# Designing a nanobody against a DUF4440 domain-containing protein

This site asks a binder to cover hydrophobic side chains without leaving their charged neighbours short of water or polar partners. The two kinds are interspersed on a largely helical surface of the target, a DUF4440 domain-containing protein from Candidatus Melainabacteria bacterium. Nothing here has been measured: structures and effects on binding alike are computed predictions.

Target sequence: MDTTTVQYEIQVLEDKLVEAELRPDPNFFQTYLDDNAIMVNEGNAAMMKDKVVAAHQPGAGPKFTRVEMFDMQIIDHGTAAVVVCNGEYEMPGKTHKLKFTRTWVKKPEGWRIVSGTVA

Starting nanobody: QVQLQESGGGLVQAGGSLRLSCAASGRTFSDYAIGWFRQAPGKEREFVAAVSWRTGRTYNADSVKGRFTISRDNAKNTVSLQMNSLKPEDTAVYYCAALNVGRDTPRIEYYWGQGTQVTVSS

Modelled complex:
């Protein structure tokens, strides 16, 4: 049937997330991660919000030349949305291929990411 | 602070084409996605298509994929919706909308135009 308003809103936020990964923007993650958000990278300890924000400070991480998400599915649960997608993070001579999940929850103040995984 | 004005609506025969335009003013578009929603009588307003002002990335509802094309013209500060292969089911008031996602709060805000009627006769 039709793309829902939730799916549209989350797609816009996911595009902003891609921009915040490419030109790292800690303010995006400070604003959109829930204070209790948990991020899991396969094989590593879970990261809480403050570590994710710090990893996006200028100079804190690798400099990517391209960040792209594709094959995105956004499952609308009303006040929550689950995103599954593939991603590519490119830097000179190297490309990382990743699979993501993210869970967004609509709080009184707006949408927040509460959980994510990368593999 | 953004103001939106639609134009280009009207009556068209099924199978025909129509081009809607949305002029935006107020000068803060770098963070907006600007697009089109529609509302048929007795139905909820539904998403149609959008384009990111900054990146040019487009989004389309499944019901209009392959038939409607959204585009932007930065020089004219306008967004257009080319509607081809129109069907009676496309009859609705079409609204231009700007979606603003907050930078310091996770607030989502919509700014709406006044709407333009599209009527597709069989």
């Amino acid at each position: 049937m039709d793309t829902t308003t939730v799916q549209y809103e989350i797609q816009v936020l996911e595009d902003k997330l891609v921009e915040a990964e490419l030109r790292p923007d800690p303010n995006f993650f400070q604003t959109y991660l829930d204070d209790n958000a948990i991020m899991v990278n396969e094989g590593n300890a879970a990261m809480m919000k403050d570590k994710v924000v710090a990893a996006h400070q200028p100079g804190a991480g690798p400099k990517f030349t391209r960040v792209e998400m594709f094959d995105m599915q956004i499952i609308d649960h009303g006040t929550a949305a689950v995103v599954v997608c593939n991603g590519e993070y490119e830097m000179p001579g190297k490309t990382h291929k990743l699979k993501f999940t993210r869970t967004w929850v609509k709080k009184p103040e707006g949408w927040r990411i509460v959980s994510g995984t990368v593999a | 602070q953004v103001q939106l004005q639609e134009s280009g609506g009207g009556l068209v025969q099924a199978g025909g084409s129509l081009r809607l335009s949305c002029a935006a003013s107020g000068r803060t578009f770098s963070d907006y996605a600007i697009g089109w929603f529609r509302q048929a009588p007795g139905k909820e307003r539904e998403f149609v298509a959008a384009v990111s002002w900054r990146t040019g990335r487009t989004y389309n509802a499944d019901s209009v994929k392959g038939r409607f094309t959204i585009s932007r013209d930065n020089a004219k500060n306008t967004v257009s919706l080319q509607m081809n292969s129109l069907k009676p089911e496309d009859t609705a008031v079409y609204y231009c909308a700007a979606l603003n996602v907050g930078r310091d709060t996770p607030r989502i805000e919509y700014y709406w135009g006044q709407g333009t009627q599209v009527t597709v006769s069989s």

Numbering is sequential along each chain and follows no antibody scheme. In the starting model, the binder's framework residues Phe37 and Phe47 lie against target Tyr8. Its first two binding loops, CDR1 and CDR2, form salt bridges, while the third, CDR3, reaches from target Tyr8 to Tyr32 and Arg112. Each trial mutates the current lead, the best design so far.

Trial 1. Scoring of D31R with P106V places predicted binding far below that of the current lead. In CDR1, Asp31 pairs with target Lys16, whereas arginine reverses the charge and finds no stable partner. In CDR3, Pro106 nestles against target Thr31, Tyr32, Glu109, Gly110 and Arg112, a patch valine only grazes. Nearby backbone hydrogen bonds also disappear. Either mutation could be responsible.

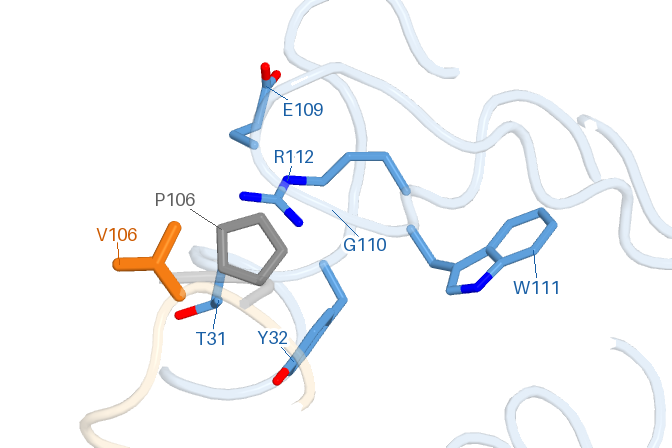
P106V beside target Thr31, Tyr32, Glu109 and Arg112, with the old side chain gray, the new one orange and target residues blue. The close-ups each come from a single predicted structure, whose polar contacts are dashed; a bond that most other predictions lack is treated as absent in the text.

Trial 2. As for D31M with P106L, the nanobody is predicted to end up binding far worse. Methionine cannot reproduce the salt bridge to target Lys16, and leucine lacks proline's constraining ring. The variant cannot be placed reliably on the target, however, so these explanations remain conjecture.

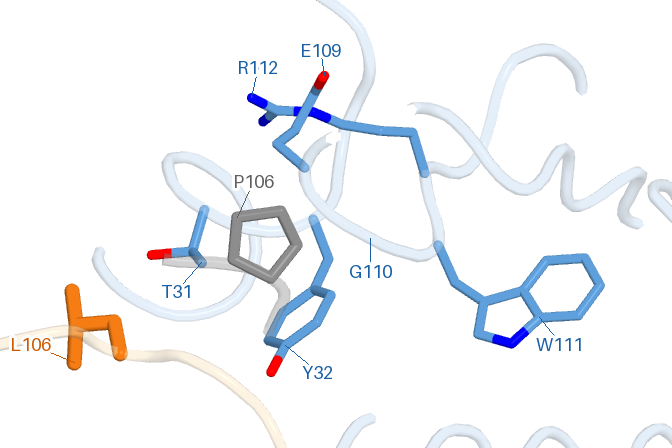
P106L laid onto the earlier design's pose, near target Thr31, Tyr32 and Arg112.

Trial 3. There is reason to expect that Y110A makes binding much weaker. Tyr110 in CDR3 rests against target Tyr8 and Glu9 and hydrogen-bonds to the latter. Alanine keeps no lasting contact, and a new backbone hydrogen bond from binder Gly35 to target Tyr8 apparently cannot compensate.

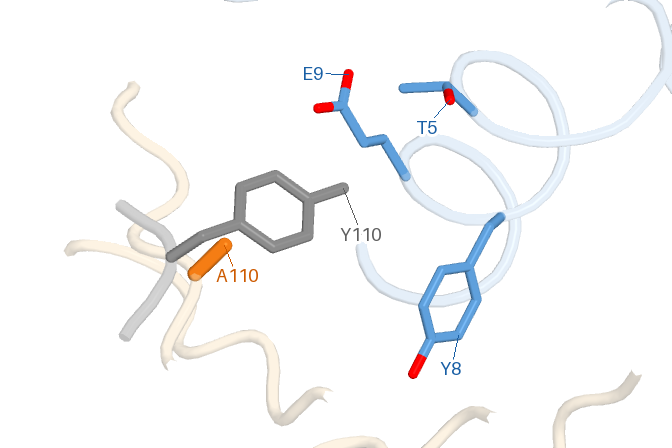
Y110A with target Thr5, Tyr8 and Glu9.

Trial 4. Benchmarked against the current lead, the Y110N variant ranks far lower for predicted binding. Its pose is too uncertain to interpret. Asparagine can donate hydrogen bonds, but probably lacks the surface that tyrosine lays against target Tyr8 and Glu9.

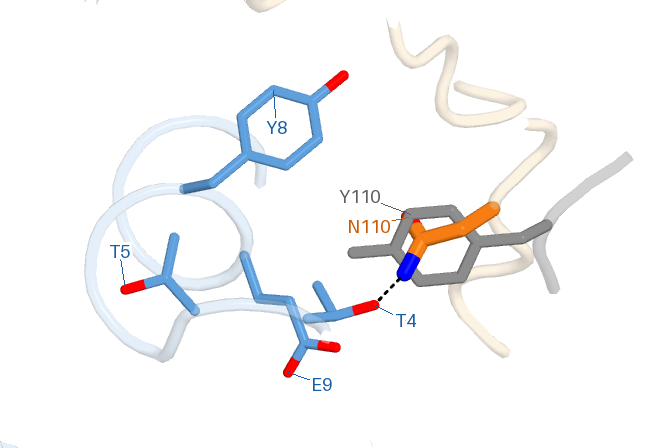
Y110N with target Thr4, Thr5, Tyr8 and Glu9.

Trial 5. Predicted binding, given P106Y and R107M in CDR3, drops. Tyr106 trades proline's contacts around target Glu109 for Asp25, Asn27 and Phe28, hydrogen-bonding to Asp25. Binder position 107 only brushes the target, before and after. Binder Gly102 and Arg103 lose backbone hydrogen bonds to target Tyr32 and Asn27, suggesting that the new contacts come at the expense of the loop's fit.

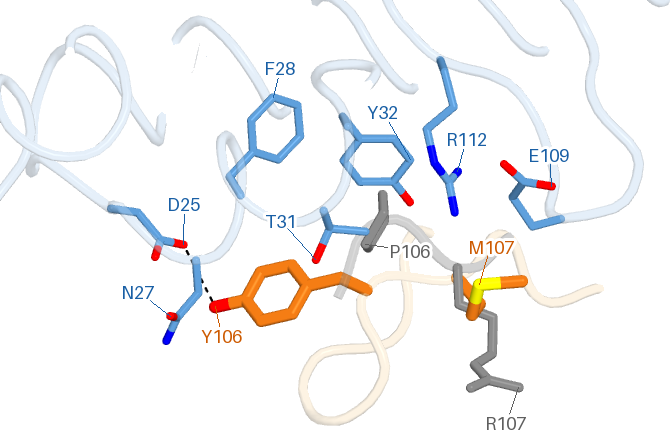
P106Y and R107M near target Asp25, Asn27, Tyr32 and Glu109, with the old binder laid onto the new pose.

Trial 6. With G102Y, the modelled association seems to deteriorate. This CDR3 position hydrogen-bonds to target Tyr32 through its backbone either way, and binder Thr105 gains a similar bond. The added ring finds no contact of its own, but the contacts do not explain the decline.

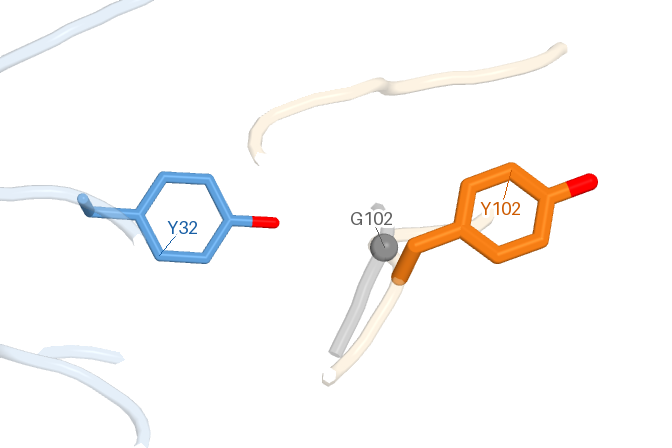
G102Y beside target Tyr32.

Trial 7. Scoring of Y110Q puts it far below the current lead in predicted binding. Glutamine reaches farther than asparagine, yet again no trustworthy pose emerges. An amide seems a poor substitute for a ring lying against target Tyr8 and Glu9.

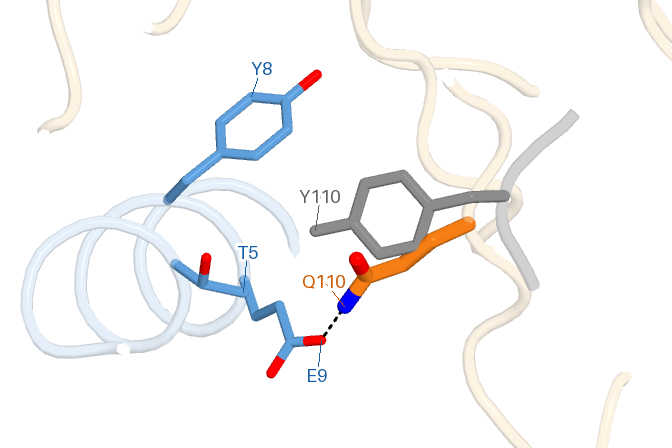
Y110Q with target Thr5, Tyr8 and Glu9.

Trial 8. As for S52T, the nanobody ends up with better predicted binding. Ser52 in CDR2 has no persistent contact, while threonine lightly touches target Asp15. It keeps the hydroxyl and adds a methyl group that may help orient it, although so faint a contact is thin evidence. This variant becomes the current lead.

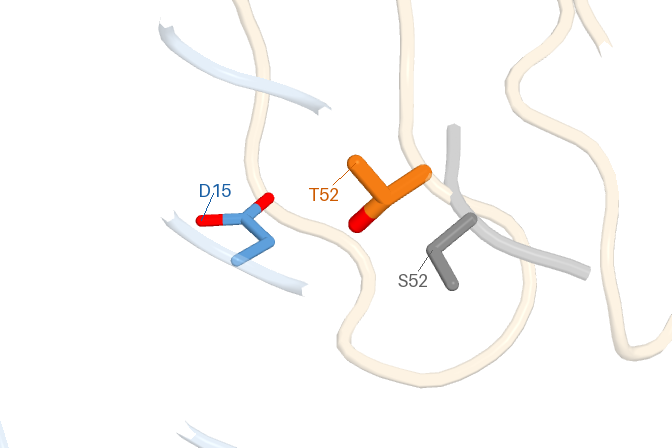
S52T beside target Asp15.

Trial 9. There is reason to expect that L99V weakens binding. In the current lead, Leu99 of CDR3 spans target Tyr8, Glu9 and Val12. Valine, also hydrophobic but a carbon shorter, meets only Tyr8, so lost reach is a likely cause.

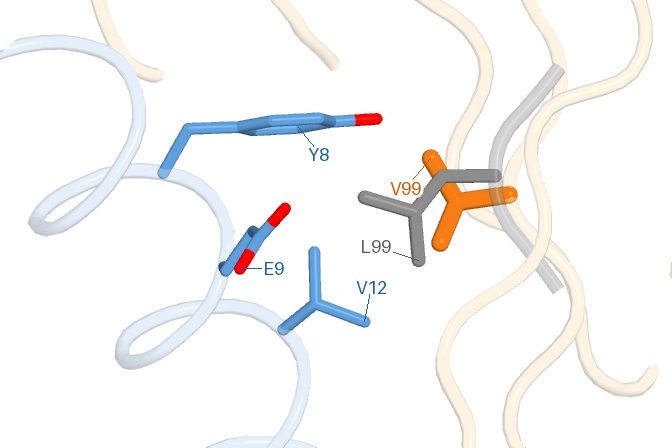
L99V with target Tyr8, Glu9 and Val12.

Trial 10. Compared with the current lead, the variant carrying A50M and T52H ranks far lower for predicted binding. In CDR2, Met50 extends alanine's contact with target Tyr8 to Gln11 and Val12, and His52 presses against target Asp15. However, binder Arg57 loses its salt bridge to Asp15, and CDR3 gives up contacts with target Leu13 and Tyr32. The combined bulk may displace better interactions than it creates.

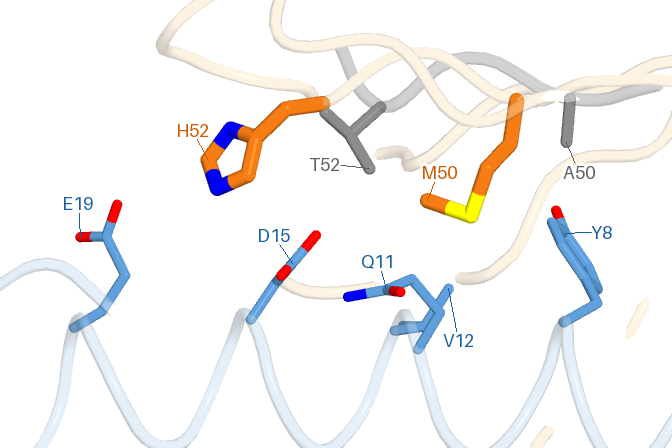
A50M and T52H with target Tyr8, Gln11, Val12 and Asp15.

Trial 11. Computed binding, given G102P and I108L in CDR3, rises. Pro102 keeps the backbone hydrogen bond to target Tyr32, and Leu108 covers target Glu9 and Leu13 as isoleucine does. The gain is a hydrogen bond joining the backbones of binder Arg107 and target Glu109. Proline may stiffen the loop in a useful shape, or leucine may seat it better; their effects cannot be separated. Both join S52T in the current lead.

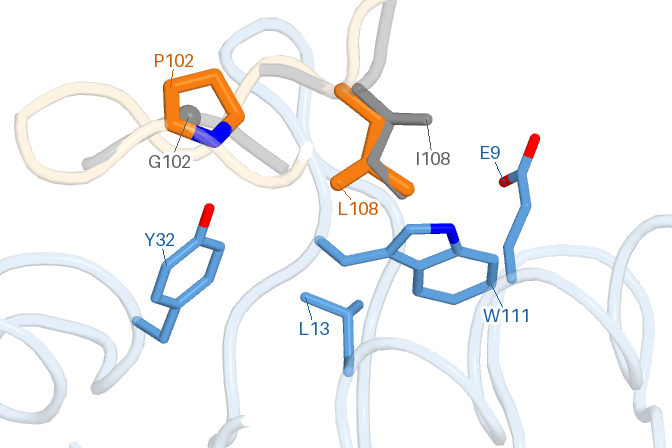
G102P and I108L with target Glu9, Leu13, Tyr32 and Trp111.

Trial 12. With P106L alone, the predicted association seems to deteriorate sharply. Leucine leaves target Glu109, Gly110 and Arg112 to lie against Asn27 and Thr31. The binder shifts, and its Arg107 loses the newly gained backbone bond. This isolates position 106 and suggests that proline's compact ring suits the patch, consistent with the earlier replacements.

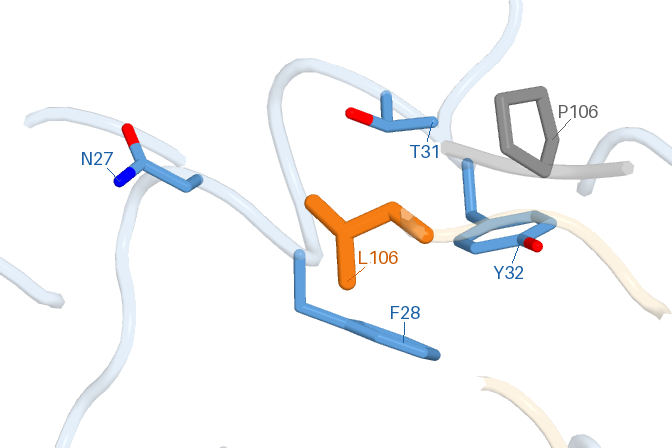
P106L near target Asn27, Phe28, Thr31 and Tyr32, with the old binder laid onto the new pose.

Trial 13. Scoring of I34Q with L108V places expected binding far below the current lead's. Position 34 in CDR1 still skims target Tyr8, and binder Val108 still meets target Glu9 and Leu13, so the contacts offer no explanation. Position 34 usually points into a nanobody's core, where a polar glutamine could be disruptive.

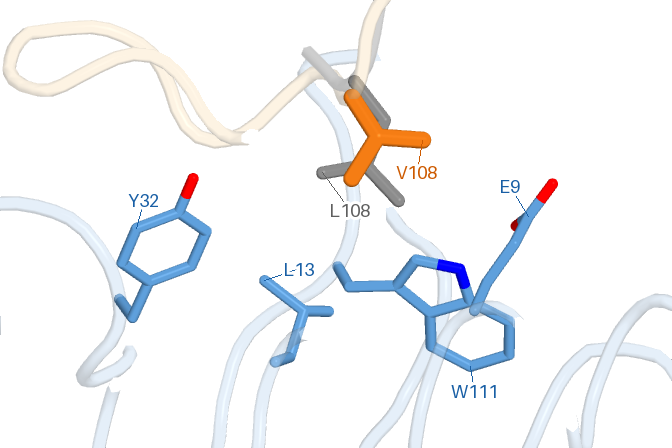
L108V with target Glu9, Leu13, Tyr32 and Trp111.

Trial 14. As for L99P with V101F, modelled binding ends up far worse. In CDR3, Pro99 retains target Val12 but loses Tyr8 and Glu9. Val101 lies against target Leu13, Lys16 and Tyr32, whereas phenylalanine meets Val12 and Lys16. Binder Phe37 and Leu108 also part from target Tyr8 and Leu13, respectively, so the pair appears to unsettle the hydrophobic packing broadly.

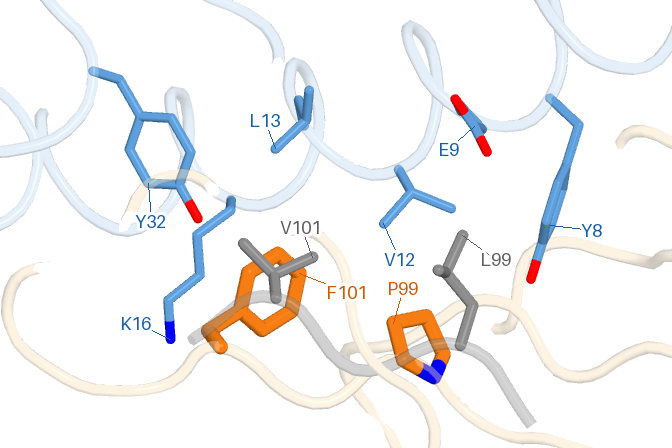
L99P and V101F with target Tyr8, Val12, Leu13, Lys16 and Tyr32.

Trial 15. There is reason to expect that L99I with Y110I makes binding weaker. Binder Ile99 keeps leucine's partners. Ile110 touches target Thr5 and Glu9 but gives up Tyr8 and the hydrogen bond to Glu9, making it the likelier cause. The setback is milder than with earlier replacements of Tyr110, perhaps thanks to hydrophobic bulk or new polar contacts elsewhere, though the lead has also changed.

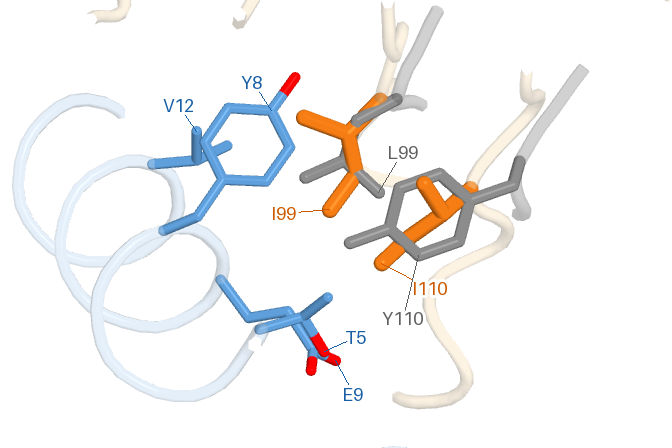
L99I and Y110I with target Thr5, Tyr8, Glu9 and Val12.

Trial 16. Benchmarked against the current lead, V101N ranks far lower for predicted binding. Asparagine abandons target Leu13 and Tyr32 and scarcely reaches Lys16, while binder Arg103 and Pro106 also lose contacts. Since asparagine is close to valine in size, its polarity is the probable mismatch.

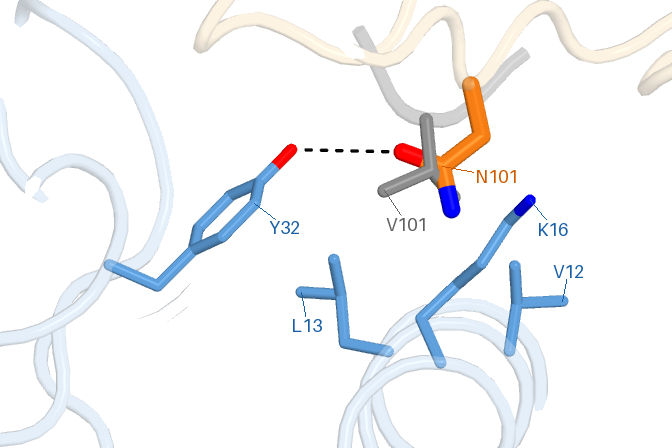
V101N with target Val12, Leu13, Lys16 and Tyr32.

The best design overall comes from trial 11 and carries S52T, G102P and I108L. It is predicted to bind far better than the starting nanobody, with a confidently modelled interface.

Final sequence: QVQLQESGGGLVQAGGSLRLSCAASGRTFSDYAIGWFRQAPGKEREFVAAVTWRTGRTYNADSVKGRFTISRDNAKNTVSLQMNSLKPEDTAVYYCAALNVPRDTPRLEYYWGQGTQVTVSS

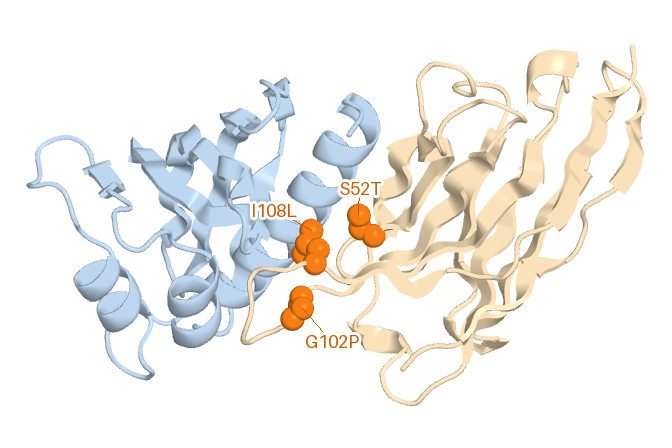
The final complex, with the target pale blue, the binder pale orange and side chains that differ from the start as orange spheres.

The predictions favor a closely fitted hydrophobic cover for target Tyr8, Val12 and Leu13. On the binder, that means aromatic Phe37 and Phe47, small Ala33 and Ala50, a side chain with leucine's reach at 99, compact nonpolar Val101, and Leu108. Tyrosine is preferred at 110, where it combines packing with a hydrogen bond to target Glu9.

They also favor a CDR3 whose backbone hydrogen-bonds to target Asn27, Thr31, Tyr32 and Glu109, with proline at binder position 106 and possibly at 102. Polar side chains complete the final model: binder Thr52 hydrogen-bonds to target Asp15, binder Arg57 to target Gln11, and binder Arg103 forms a salt bridge with target Asp25. The predictions argue against replacing the binder's Pro106 or Tyr110, shortening Leu99, making 101 polar, putting tyrosine at 102, or enlarging 50 and 52 together.